Q: The target is an LSM domain protein from Bacillales.

Target sequence: MGLWKYVQKRVQIVFNDGTVLEGFVHDYIDQEDTDFDYDEIIFTPDGGNMIAVGEDEIKQIHSI

Starting nanobody sequence: QVQLVETGGGLVQAGGSLRLSCAASGRPISLYPMAWFRQAPGTEREFVALITTDGTTNYADSVKGRFVISRDNDKNMAYLQMNSLKSEDTAIYYCGAASYYSLGALLRADSYRYWGQGTQVTVSS

Co-folded model of the target and the binder:
């Protein structure tokens, strides 16, 4: 999915359950040789606290 | 990467109490919903309790009113206080951390990406 390209950008994320959040991507975490199949971003939704969001939870992401 | 280590398991009489601890390293747990699951031999891993990044809790019906999940983000710890223990609570208890999911998804074990190796809780009659 190329999540690394959204670092330091404002994005809209559509999650697999249909939830839509807008906010800021602070960082990207590469899932190297572990048991995990996908990457994470560190994201602050508008009005919320900083959270980790996994690539497997994201249906769509785009810069806004 | 996040590493999780559970402690506090052991043998306890029915009606007793135990407090499980989950020590995290690698990243702040403030980024992750945290949960406890348990597994008895011959069964699937069963949801016990979760706590979201903003402190919302949810419990399996079988433990409501007896178990309390908490987190201490400053110490990078999560806890499970288990009271009024029953023989049915005997299991290996696992601490898990997940990336963001809806509350419903967080009830499922496959939503959790980071797991400890588990701690045995045995409740004798």

A: All structures and binding effects discussed here are computed predictions, not measurements.

Q: The first round is S99I, numbering sequentially along each chain. The binder's S99, in CDR3, hydrogen-bonds to the target's E40 and rests against V53. Does this make a better or a worse binder?

A: A worse binder, by prediction, so the starting design remains the baseline. No reliable pose emerges. Isoleucine lacks the hydroxyl and may be too bulky here.

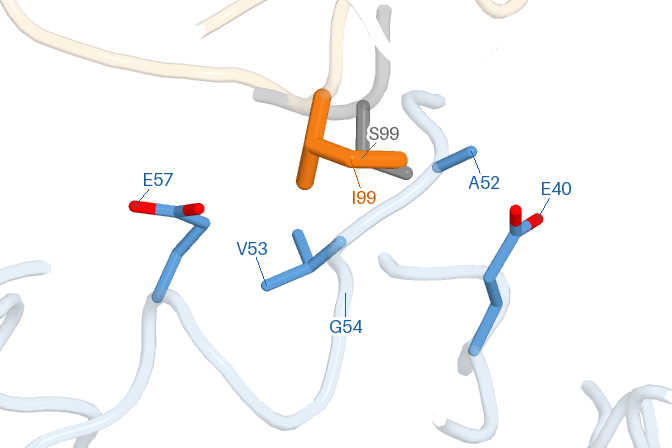
S99I near target E40, A52 and V53, with the old side chain gray, the new one orange and target residues blue. Dashes in these pictures mark polar contacts in a single prediction; the discussion ignores those that don't recur across predictions.

Q: Does S99T, replacing that same serine beside E40 and V53, improve affinity?

A: Yes, predicted affinity improves, and this becomes the baseline. T99 nestles against target E40, A52, V53 and G54 and hydrogen-bonds to E57, though binder R113 leaves target Y38. Threonine probably fills the space better while keeping a hydroxyl.

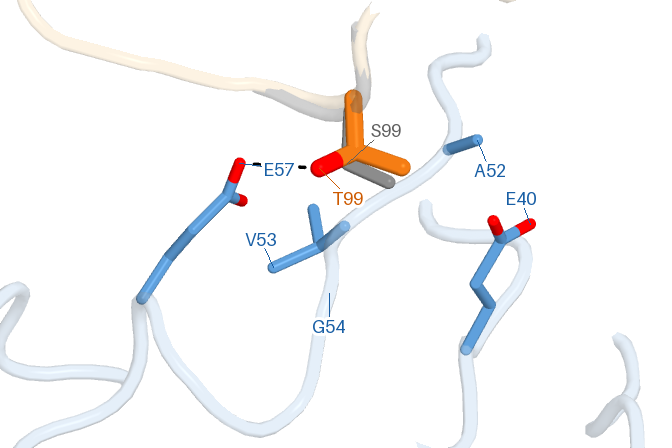
S99T with target E40, A52, V53, G54 and E57.

Q: Could T99R, replacing the threonine between target E40, the A52–G54 stretch and E57, tighten the hold?

A: No, the predicted hold is far looser, with no dependable pose. Despite the nearby acids, arginine seems too large. Together with isoleucine, it suggests a site for small polar residues.

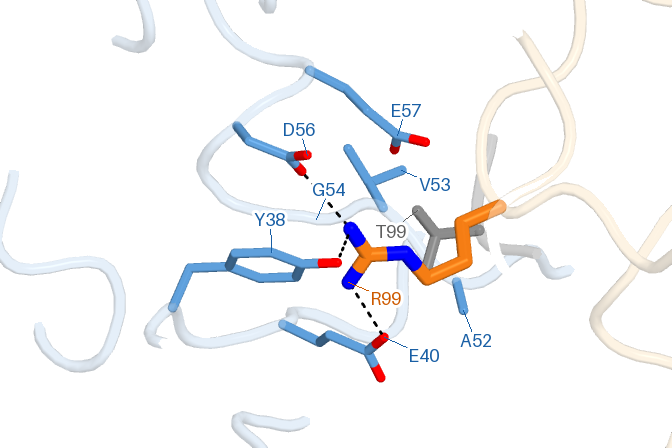
T99R with target E40, V53, D56 and E57.

Q: The binder's Y114, in CDR3, hydrogen-bonds to target E40. Is the binder better or worse with Y114R?

A: Worse, in the prediction. R114 finds no lasting contact. A flexible charged chain apparently cannot replace a hydroxyl held in position by a ring.

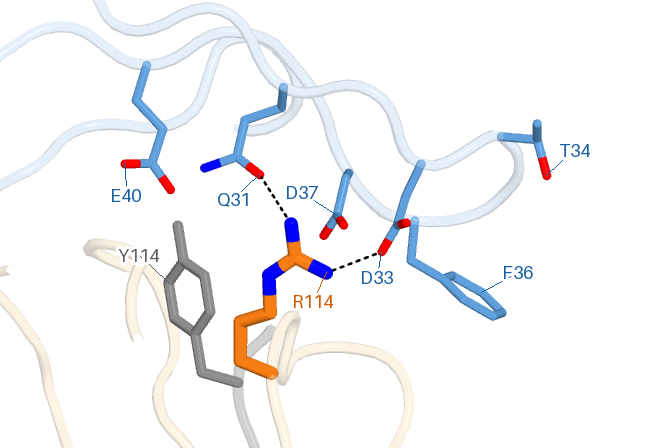
Y114R with target Q31, F36 and E40.

Q: In CDR1, Y32 hydrogen-bonds to target E40 and leans on A52. Does Y32I raise affinity?

A: No, predicted affinity drops sharply, and the pose becomes uncertain. Isoleucine cannot donate a hydrogen bond to E40, which likely contributes.

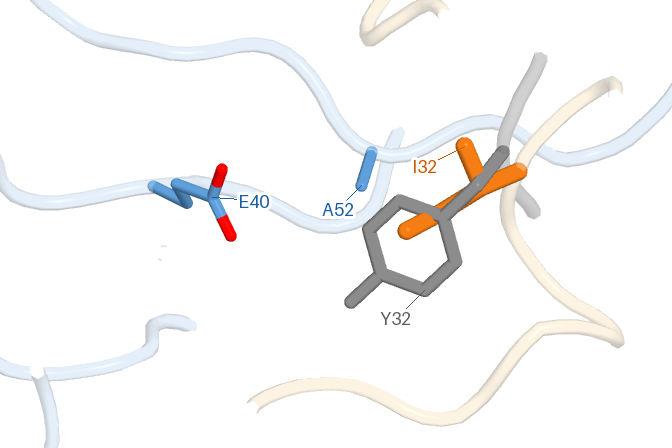
Y32I with target E40 and A52.

Q: Its neighbor L31 lies against target I42, M50 and I51 and makes a backbone hydrogen bond with A52. Could L31P give a tighter hold?

A: Yes, the modelled hold is tighter, and P31 joins the baseline. It retains those contacts and also presses against A52, although binder Y100 loses a backbone bond to target E57. Proline may steady the loop on this hydrophobic patch, and its carbonyl can still accept a hydrogen bond.

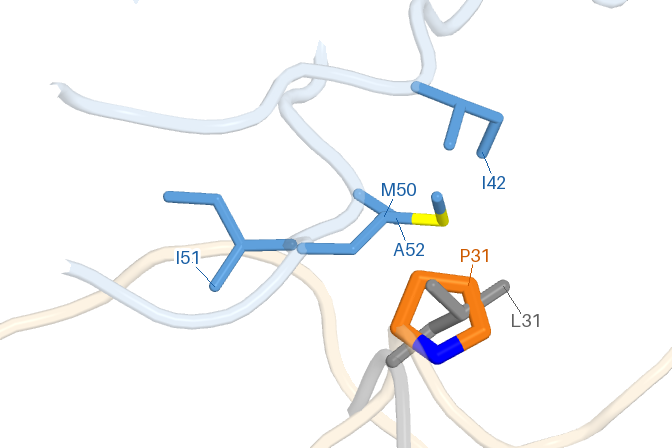
L31P with target I42, M50, I51 and A52.

Q: Does Y32L, replacing the tyrosine that meets target E40 and A52, make a better or a worse binder?

A: A worse one is predicted. L32 only grazes A52, while binder R27 trades its contact with target I29 for a salt bridge to E40. As with isoleucine, the missing hydroxyl and ring are the likely cause.

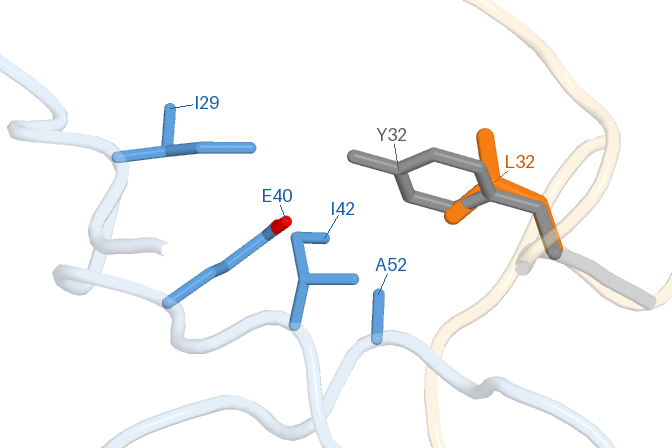
Y32L with target I29, E40, I42 and A52.

Q: In this baseline, Y114 hydrogen-bonds to target Q31 and E40. Does Y114H improve affinity?

A: No, computed affinity falls steeply. H114 still bonds to E40 but not Q31. Binder R113 loses its salt bridge to E40, while Y100 regains its backbone bond to E57. Considering arginine too, tyrosine's particular shape and reach seem to matter.

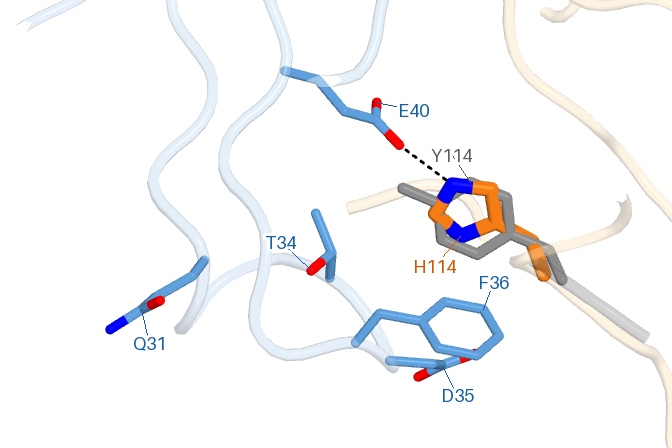
Y114H with target Q31, F36 and E40.

Q: Y101, in CDR3, rests against target E57. Could Y101K strengthen the hold?

A: Yes, a stronger hold is predicted, and K101 is carried forward. It forms salt bridges with D56 and E57 on the target's helical turn. Matching those charges probably outweighs binder T99's loss of its V53 contact and E57 hydrogen bond.

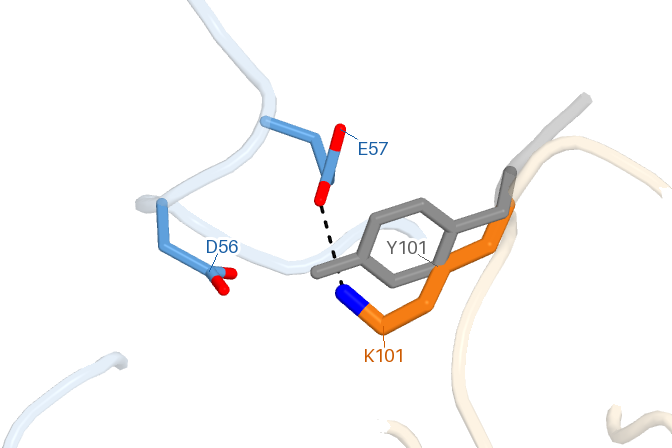
Y101K with target D56 and E57.

Q: The next round is P31L/T99S/Y100R/A105G. P31 covers target I42 and M50–A52, and T99 touches E40, A52 and G54. Y100 contacts F15, I51 and V53, with a backbone bond to A52, while A105 has no regular partner. Better or worse?

A: Worse, by prediction, so the baseline stands. R100 keeps the tyrosine's contacts, adding a salt bridge to target D17 and a hydrogen bond to T19. L31 fits less closely against A52, S99 touches just A52 and V53, and G105 stays free. Elsewhere, binder R27 loses its bridge to target D27. Undoing the earlier gains at 31 and 99 may explain the decline, but no substitution is isolated.

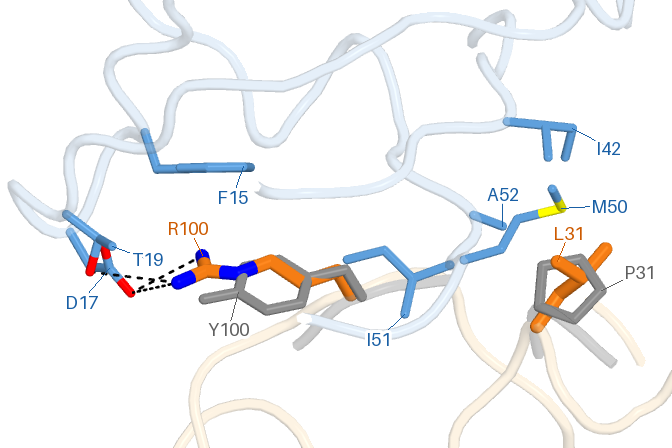
Y100R/P31L with target F15, D17, T19, I42, M50, I51 and A52.

Q: R108, in CDR3, has no lasting target contact. Does R108K increase affinity?

A: No, predicted affinity is steady, and R108 stays. Lysine preserves the charge and likewise finds no partner.

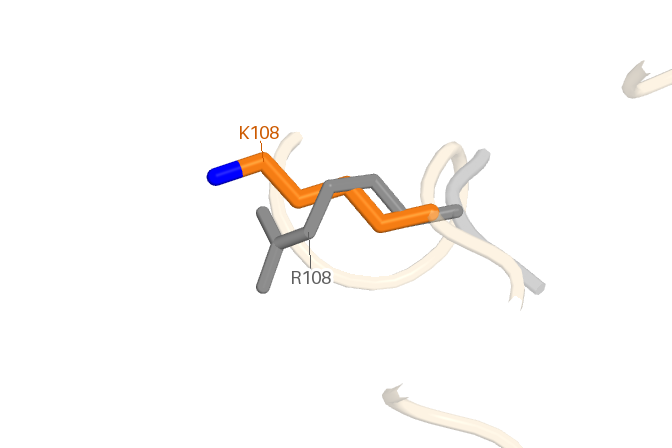
R108K, with no target residue close enough to draw.

Q: Could S30T/P33A/T56S/A105R tighten the hold? S30, in CDR1, brushes target M50. P33 in CDR1, T56 in CDR2 and A105 in CDR3 make no consistent contact.

A: Yes, the predicted hold tightens, and all four enter the baseline. R105 forms a salt bridge with target E57, T30 still skims M50, and A33 and S56 remain unengaged. Binder T53 gains contact with target I51, while Y100 eases off V53 and Y114 sits less snugly against E40. The new bridge is a plausible cause, but the gain belongs to the group.

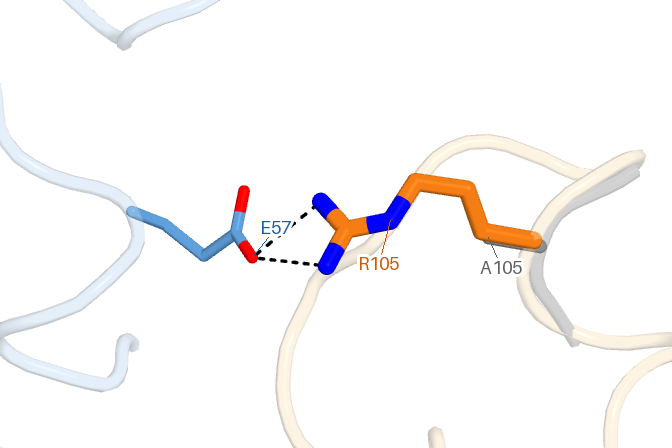
A105R with target E57.

Q: R108 still has no partner in this baseline. Does R108K now make the binder better or worse?

A: Neither; it is predicted to stay comparable and is not kept. K108 remains unpaired. Binder R27 switches its salt bridge from target D27 to E40, and R113 leaves F36, with little apparent consequence.

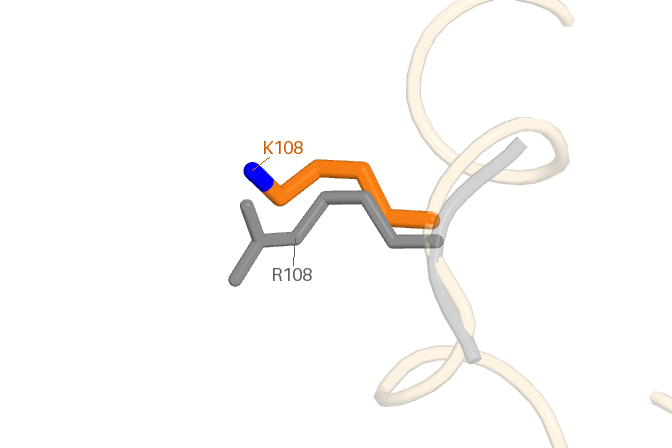
R108K on the updated baseline, with no target residue near enough to show.

Q: S111, also in CDR3, makes no stable target contact. Does S111G improve affinity?

A: No, modelled affinity holds level, so serine stays. Glycine makes no contact either, and any added flexibility seems tolerated.

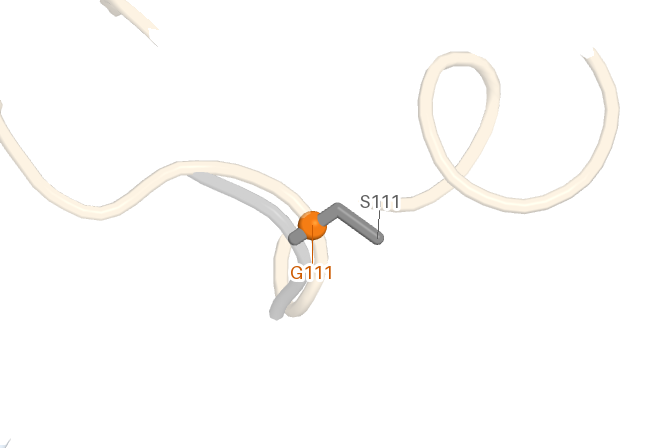
S111G, with no target residue in drawing range.

Q: L103 is another CDR3 residue without a steady partner. Could L103I give a firmer hold?

A: No, the expected hold stays similar, and leucine remains. Moving the side chain's branch point creates no contact.

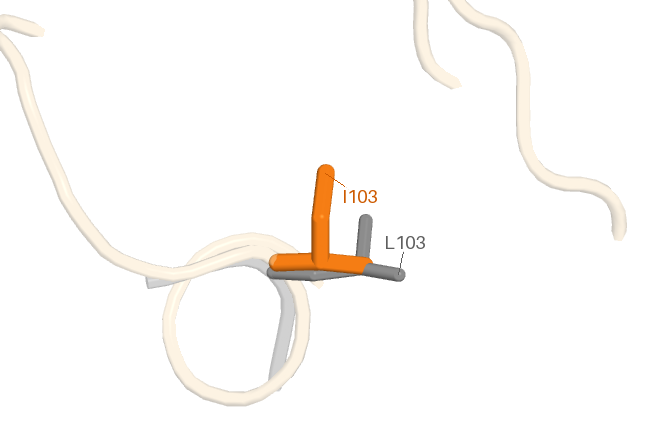
L103I, with no target residue close enough to appear.

Q: Neighboring G104 does not engage the target either. Is G104D better or worse?

A: Neither; the prediction is comparable, and the baseline is unchanged. D104 makes no lasting contact, which may be why this acidic target tolerates the extra negative charge.

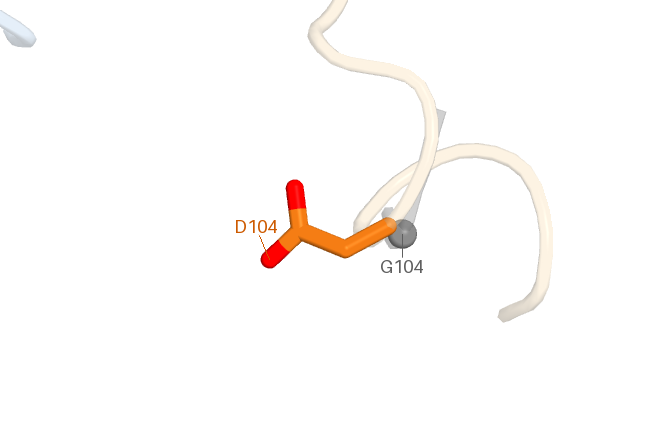
G104D, with no target residue near enough to draw.

Q: Y32 still hydrogen-bonds to target E40 and touches A52. Does Y32V raise affinity?

A: No, predicted affinity drops greatly, and no convincing pose is found. Valine, isoleucine and leucine all lack tyrosine's ring and hydroxyl. Valine and isoleucine suffer most, perhaps because they branch next to the backbone.

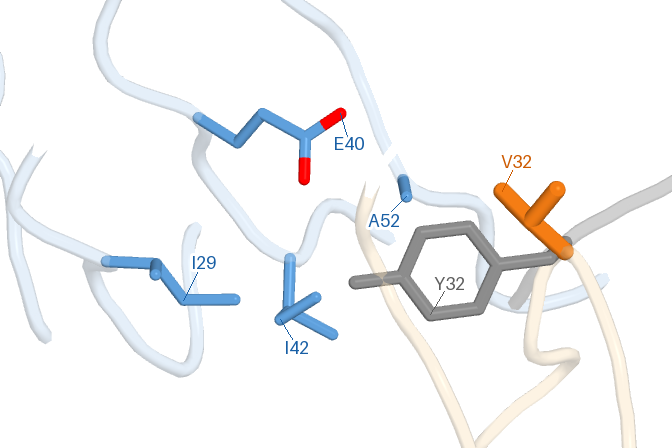
Y32V with target I29, E40, I42 and A52.

Q: D110, in CDR3, lightly touches target F36. Could D110N tighten the hold?

A: No, the computed hold is similar, so D110 stays. N110 has no steady contact. Binder Q1 gains a hydrogen bond to target Q31, while R27 loses its bridge to D27. The charge at 110 appears to matter little.

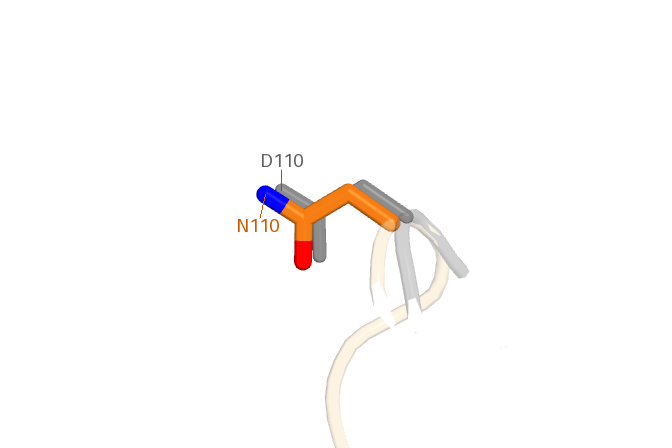
D110N, with no target residue close enough to show.

Q: Which design is best overall?

A: The one carrying S30T/L31P/P33A/T56S/S99T/Y101K/A105R. It is predicted to bind far better than the start, with a confidently modelled interface.

Final sequence: QVQLVETGGGLVQAGGSLRLSCAASGRPITPYAMAWFRQAPGTEREFVALITTDGSTNYADSVKGRFVISRDNDKNMAYLQMNSLKSEDTAIYYCGAATYKSLGRLLRADSYRYWGQGTQVTVSS

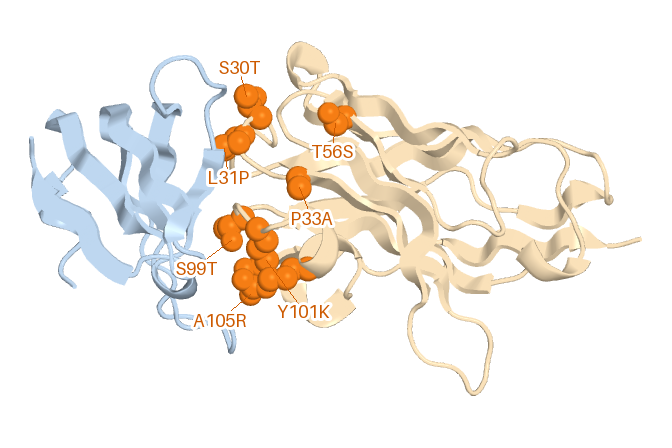
The whole final complex, with the target pale blue, the binder pale orange and side chains that differ from the start as orange spheres.

Q: What does this target want from a binder?

A: The predictions favor close packing on its hydrophobic strands, surrounded by partners for its acidic residues. Binder P31 covers target I42 and M50–A52, while Y100 contacts F15 and I51, and both make backbone bonds to A52. Between target E40 and A52, position 99 suits a small polar residue, preferably threonine.

Tyrosines are favored at binder 32 and 114, where they hydrogen-bond to target E40, with Y114 also reaching Q31. Positive charge suits the target's D56 and E57, best supported by K101 and echoed by R105 and R113. Binder R27 adds a salt bridge to target D27.

The predictions argue against bulky residues at 99, aliphatic residues at 32, and arginine or histidine at 114. Positive charge seems to help only where it fits and reaches an acid, and the substitutions tried at peripheral positions 103, 104, 108, 110 and 111 offer little.